The starting design is a 69-residue minibinder that lays two helices against a largely helical, hydrophobic surface of a DUF3307 domain-containing protein from Cupriavidus.

Target sequence: MALQLLFALFTKHLVCDFLWQPRWMLAGKGDFRSPGGYAHAGLHGLCTATLLGGFGVAHWLWLGIFDAVVHYMVDRWKVRLGRSANLTPDRPQFWWAFGVDQYAHVLTYLAVVWLVGRLN

Starting design: SEKEAMVAAMVRFQDDVKNLADKKIQNEIAEYENAPDQSDETLDMLETYKFMKIDNKMHHATFVALLQQ

Structure prediction before any mutation:
């Protein structure tokens, strides 16, 4: 179950971030008033909750909400940091920020898989 | 083994989705690079898609690394 769940979560993340993110969701991600960032985070949460519910996982709603919150905060942090520090790929600080973003998402999914094992 | 075959299929599926996403991102980059208006919004979107291209590759690499455990 852990392997299949991890595969499903990574596939969901790939689809939501890179396929199901139209221009209007990307625009204004650094702005609290823009609906795009909230819509994107909500999509992640909805897909995660639906995925976990389909696996029969206890607390699927709370885990989906957790994913949505983490996604919004991490995405917003990365955009604001990149703009305020003027990060470019030729600077090491760019890759450090990128690594933290990926690490946060991986930790989120590993935490979800671990909690599933403890609660089921 | 059956587990090795399943892992290979998972990696292949993820690679296919990654490549589809990469093509979409490259098309968006090309469109913004050729835009007649180089407003701050256009430049922000171009930079965003360039980061997404890197993100997509790194996401796939992370998934493959986890499966090799």
């Amino acid at each position: 179950m852990a392997l299949q769940l991890l595969f499903a979560l990574f596939t969901k993340h790939l689809v939501c971030d890179f396929l199901w993110q139209p221009r209007w969701m990307l625009a204004g991600k650094g702005d609290f008033r823009s609906p795009g960032g909230y819509a994107h985070a909500g999509l992640h949460g909805l897909c995660t909750a639906t995925l976990l519910g389909g696996f029969g996982v206890a607390h699927w709603l709370w885990l989906g909400i957790f994913d949505a919150v983490v996604h919004y905060m991490v995405d917003r942090w990365k955009v604001r940091l990149g703009r305020s520090a003027n990060l470019t790929p030729d600077r090491p600080q760019f890759w450090w920020a990128f690594g933290v973003d990926q690490y946060a998402h991986v930790l989120t999914y590993l935490a979800v898989v671990w909690l599933v094992g403890r609660l089921n | 083994s059956e587990k090795e075959a399943m892992v290979a299929a998972m990696v292949r599926f993820q690679d296919d989705v990654k490549n589809l996403a990469d093509k979409k991102i490259q098309n968006e980059i090309a469109e913004y690079e050729n835009a007649p208006d180089q407003s701050d919004e256009t430049l922000d979107m171009l930079e965003t898609y360039k980061f997404m291209k890197i993100d997509n590759k790194m996401h796939h690499a992370t998934f493959v690394a986890l499966l090799q455990q």

The first binder helix runs along target F7, L14 and L19 to salt bridges with target R23. The second returns across target L26, F18, F98 and F10. All structures and binding effects described here are computed, not measured.

The first trial, H59->D, replaces a second-helix histidine that lies against target F10, H13, L14 and F18 and hydrogen-bonds to the backbone of target F10. The variant is predicted to bind more loosely than the starting design, which remains the running best. No reliable pose emerges, so contacts cannot explain the result, although burying a carboxylate among mostly nonpolar residues is generally costly.

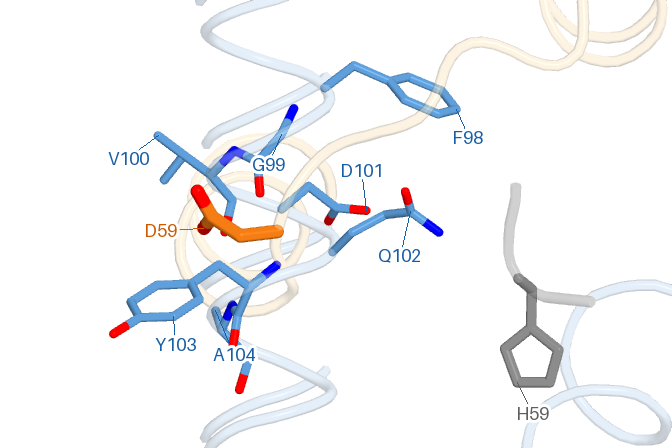
H59->D laid onto the earlier design's pose, with the old side chain gray, the new one orange, and target residues including F98, D101 and Q102 blue. Each close-up shows one of several predicted models, with close polar atoms joined by dashes; the text counts only contacts that most of the models share.

L20->W enlarges a first-helix leucine that rests on target L19. For this variant, predicted affinity stays about level, and the leucine is retained. The tryptophan also meets only target L19, so its extra surface apparently goes unused.

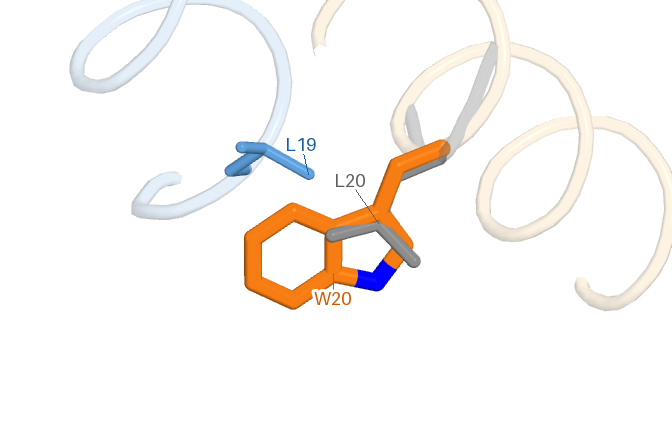
L20->W beside target L19.

Q14->L exchanges a first-helix glutamine that touches target F7 and hydrogen-bonds to target T11. Carrying it, the binder is greatly improved in predicted binding and becomes the running best. The leucine sits against target F7, F10 and T11, and binder F13 also reaches target T11, although binder H59 loses target F10 and L14. Nonpolar packing beside these aromatic rings seems to be worth more than the lost hydrogen bonding.

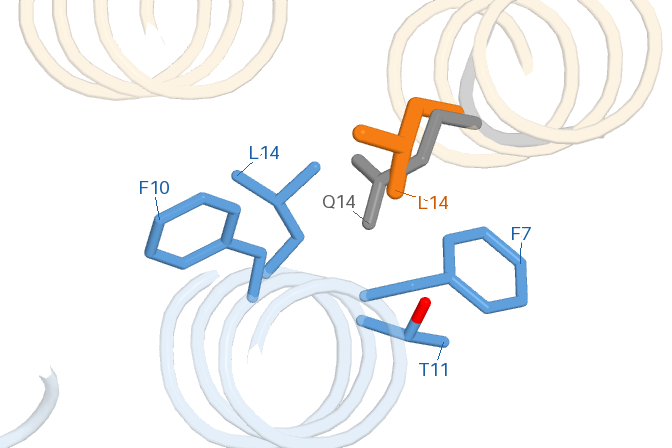
Q14->L with target F7, F10, T11 and L14.

The next change, K3->H, falls near the binder's amino terminus, where the lysine has no persistent target contact. The computed outcome is an improvement, and the mutation is carried forward. The histidine only grazes target L3, which hardly explains the gain. Farther away, binder H59 gains target F98 and binder T62 gains target Q102, while binder I54 loses some packing.

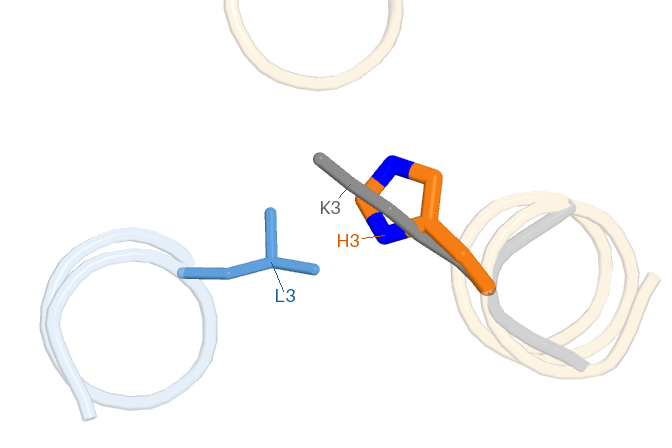
K3->H with target L3.

V17->W puts a large ring in place of a first-helix valine that contacts target L14. The mutation is predicted to reduce affinity and is dropped. The tryptophan lies on target V15 and L19 instead, suggesting that it is too large for the valine's place.

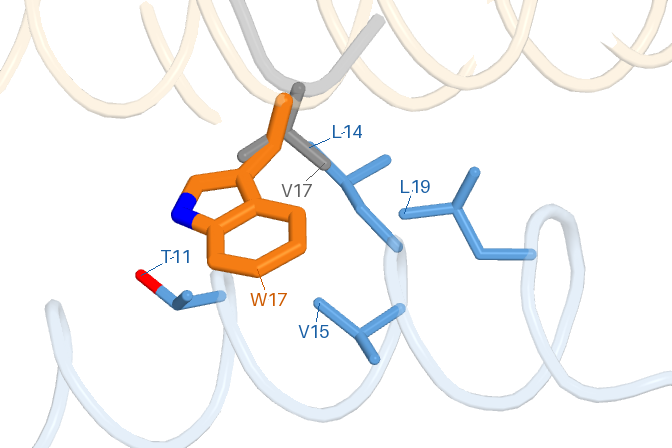
V17->W with target T11, L14, V15 and L19.

A21->F + K24->F alters successive turns of the first helix. The alanine touches target F18 and L19, while the lysine lies along target L19 and hydrogen-bonds to its backbone. For this pair, the predicted binding verdict is strongly unfavorable, and neither is kept. Binder F21 contacts target F18, binder F24 merely brushes it, and neither holds target L19. Crowding and the lost hydrogen bond may both contribute.

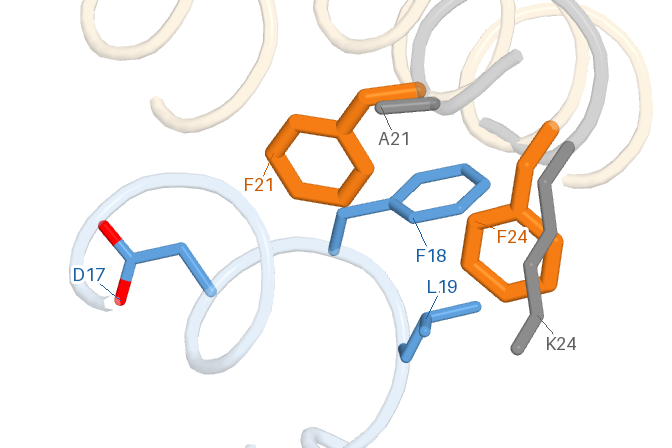
A21->F + K24->F with target D17, F18 and L19.

H59->Q + L66->V alters the second helix. In the running best, the histidine contacts target H13, F18, F98 and Q102 and hydrogen-bonds to target D101, while the leucine touches target F10 and V106. The variant is predicted to bind more tightly, and both mutations are carried forward. The glutamine sits among target H13, L14, F18 and Q102, and the valine keeps the leucine's partners. A neutral, flexible amide may suit this partly polar site, but the gain cannot be assigned to either mutation alone.

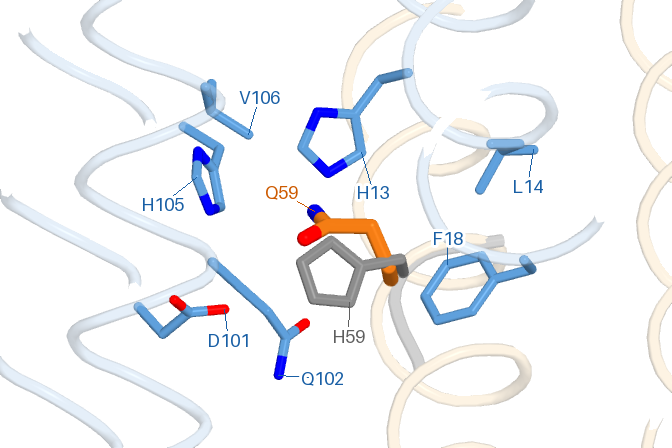
H59->Q with target H13, L14, F18, D101 and Q102.

F63->T shrinks a second-helix phenylalanine surrounded by target F10, H13, L14, V106 and Y109. Modelled affinity falls sharply relative to the running best, which stands. The threonine reaches only target F10, probably leaving empty much of the pocket that the ring fills.

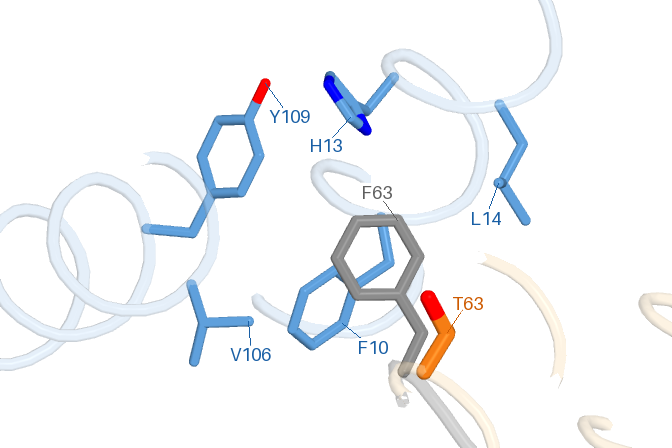
F63->T with target F10, H13, L14, V106 and Y109.

L14->Y + F63->N replaces that same phenylalanine along with binder L14, which now rests on target F7 and T11. Carrying both, the binder is severely impaired in predicted binding, and the pair is discarded. The tyrosine keeps the leucine's partners, adds target L14 and hydrogen-bonds to the backbone of target F7, whereas the asparagine touches only target F10. Given the threonine result, the vacated pocket could account for the loss, leaving the tyrosine's own effect unknown.

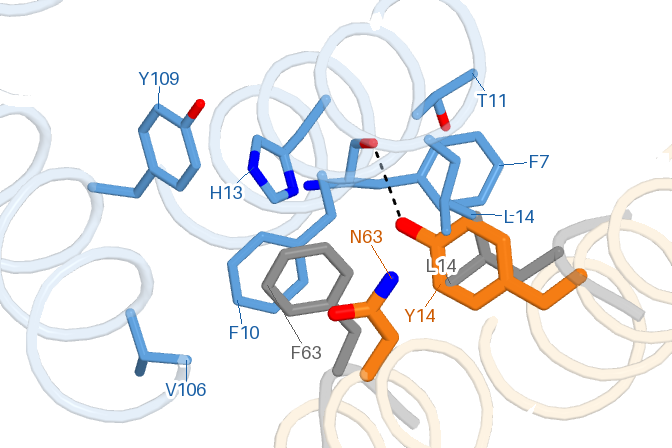
L14->Y + F63->N with target F7, F10, T11, L14 and Y109.

V17->Y brings another aromatic residue to the site where the binder's valine meets target L14. The computed outcome for binding is a steep decline, so the valine stays. The tyrosine contacts target T11, V15 and L19 but, like tryptophan, misses target L14. A compact side chain appears to fit here better than a ring that spreads onto neighboring residues.

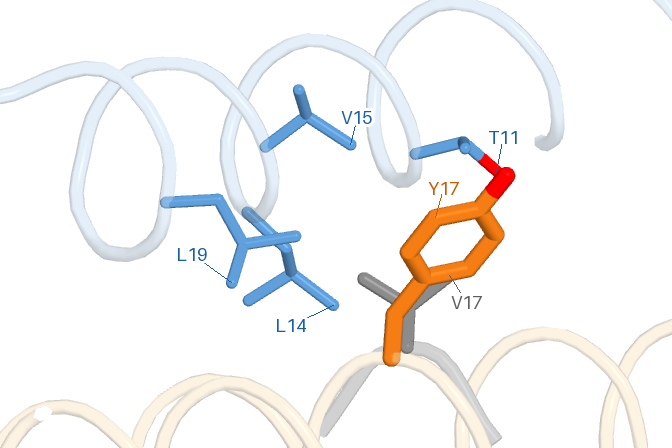
V17->Y with target T11, L14, V15 and L19.

M10->W + L14->F enlarges two first-helix residues: the methionine on target L3, Q4 and F7, and the leucine on target F7 and T11. The pair is predicted to be strongly affinity-reducing and is set aside. The tryptophan touches target F7 and T11, giving up target L3 and Q4, and the phenylalanine meets target F10, T11 and L14. Binder A21, K24 and I25 all lose packing, so the combined bulk may displace the helix.

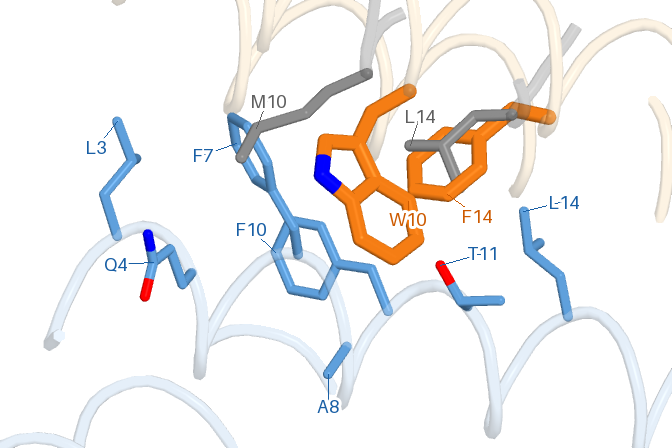
M10->W + L14->F with target L3, Q4, F7, F10, T11 and L14.

K24->E reverses the charge of the binder lysine that rests on target L19 and bonds to its backbone. The modelled verdict on binding is strongly unfavorable, and the lysine remains. The glutamate makes no lasting target contact, and binder I25 and D55 both lose target F18. A carboxylate cannot donate a hydrogen bond to a backbone carbonyl, which may explain the loss. The phenylalanine tried here earlier shares that limitation.

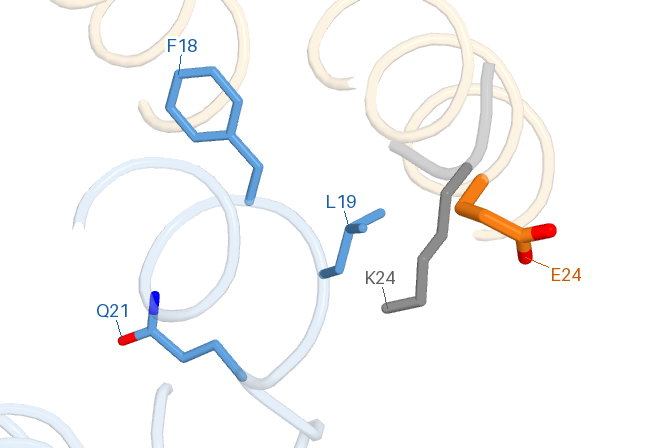
K24->E with target F18, L19 and Q21.

L14->M substitutes a more flexible chain for the binder leucine on target F7 and T11. Predicted binding is about indistinguishable from that of the running best, which is retained. The methionine contacts target F7 and F10, suggesting that either medium-sized nonpolar residue can serve this patch.

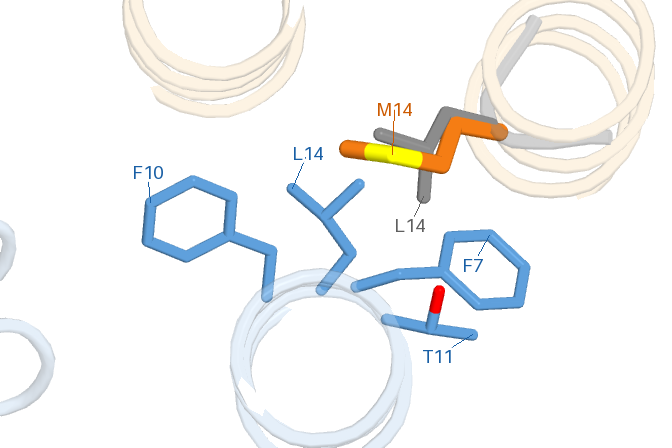
L14->M with target F7, F10, T11 and L14.

N56->H changes a second-helix asparagine lying against target F18. For this variant, expected affinity falls, and the mutation is not kept. The histidine still touches target F18, but binder A21 and I25 lose it. The larger side chain perhaps disturbs the way the two helices share that ring.

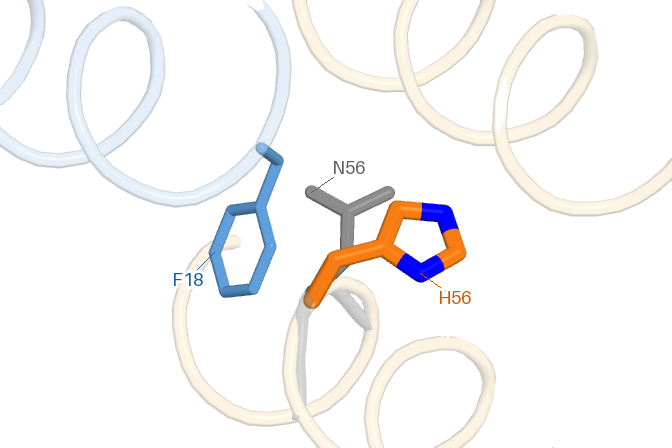
N56->H beside target F18.

M52->I introduces branching at a second-helix methionine that spans target F18 and L26. With it, the binder is essentially unchanged in predicted binding, and the methionine stays. The isoleucine has the same partners, so nonpolar coverage may matter more here than exact shape.

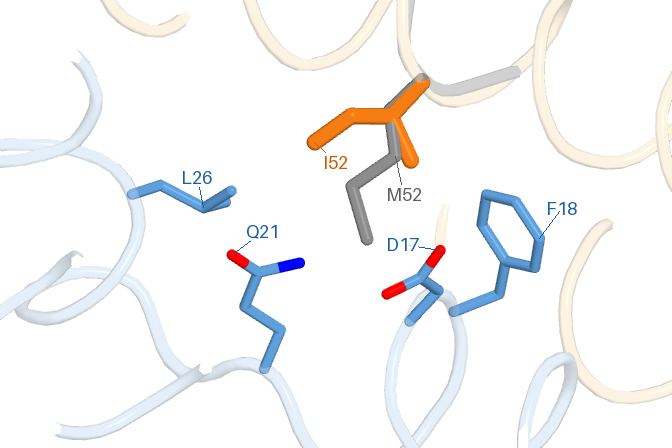
M52->I with target D17, F18, Q21 and L26.

F63->M places a flexible nonpolar chain where the binder's ring contacts target F10, H13, L14, V106 and Y109. The predicted outcome for binding is a decline, and the phenylalanine is retained. The methionine holds target F10, H13 and L14 but falls short of target V106 and Y109. Partial filling of the pocket would explain a milder loss than with threonine.

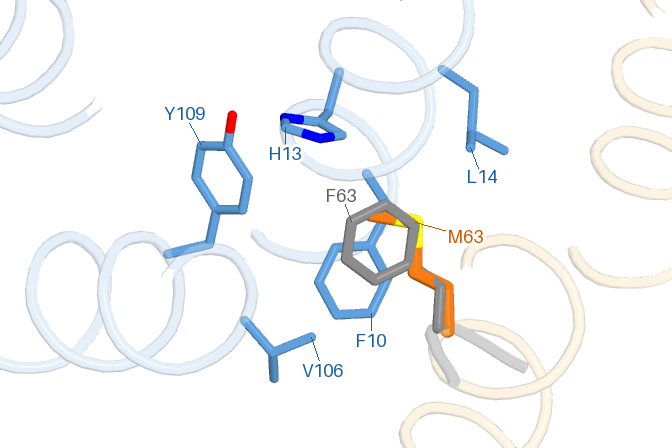
F63->M with target F10, H13, L14, V106 and Y109.

The best design overall carries K3->H + Q14->L + H59->Q + L66->V. It is predicted to bind far better than the starting design, and its interface is modelled with confidence.

Final design: SEHEAMVAAMVRFLDDVKNLADKKIQNEIAEYENAPDQSDETLDMLETYKFMKIDNKMQHATFVAVLQQ

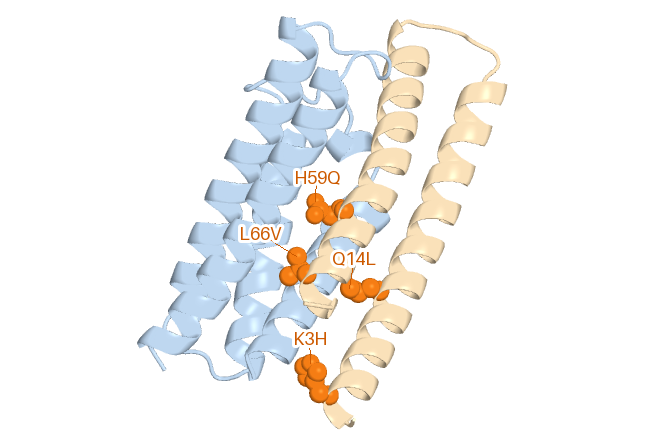
The final complex, with the target pale blue, the binder pale orange, and side chains that differ from the start as orange spheres.

Against this target, the predictions favor nonpolar side chains sized to their sites. The clearest preferences are for phenylalanine at binder position 63, reaching from target F10 to target V106 and Y109, and for leucine or methionine at binder position 14, against target F7. Compact valine suits binder position 17. Around target F18, the favored binder keeps A21 and N56 small and accepts methionine or isoleucine at position 52.

Among the binder's polar residues, the predictions favor K24 bonding to the backbone of target L19, and the modelled interface retains salt bridges from binder E28 and E31 to target R23 and from binder D55 to target K78, none of them tested. Binder Q59 and V66 are favored as a pair, and binder H3 for reasons that remain unclear. The predictions argue against acidic residues at binder positions 24 and 59, large rings at 17, histidine at 56, paired aromatics at 10 and 14 or at 21 and 24, and smaller side chains at 63.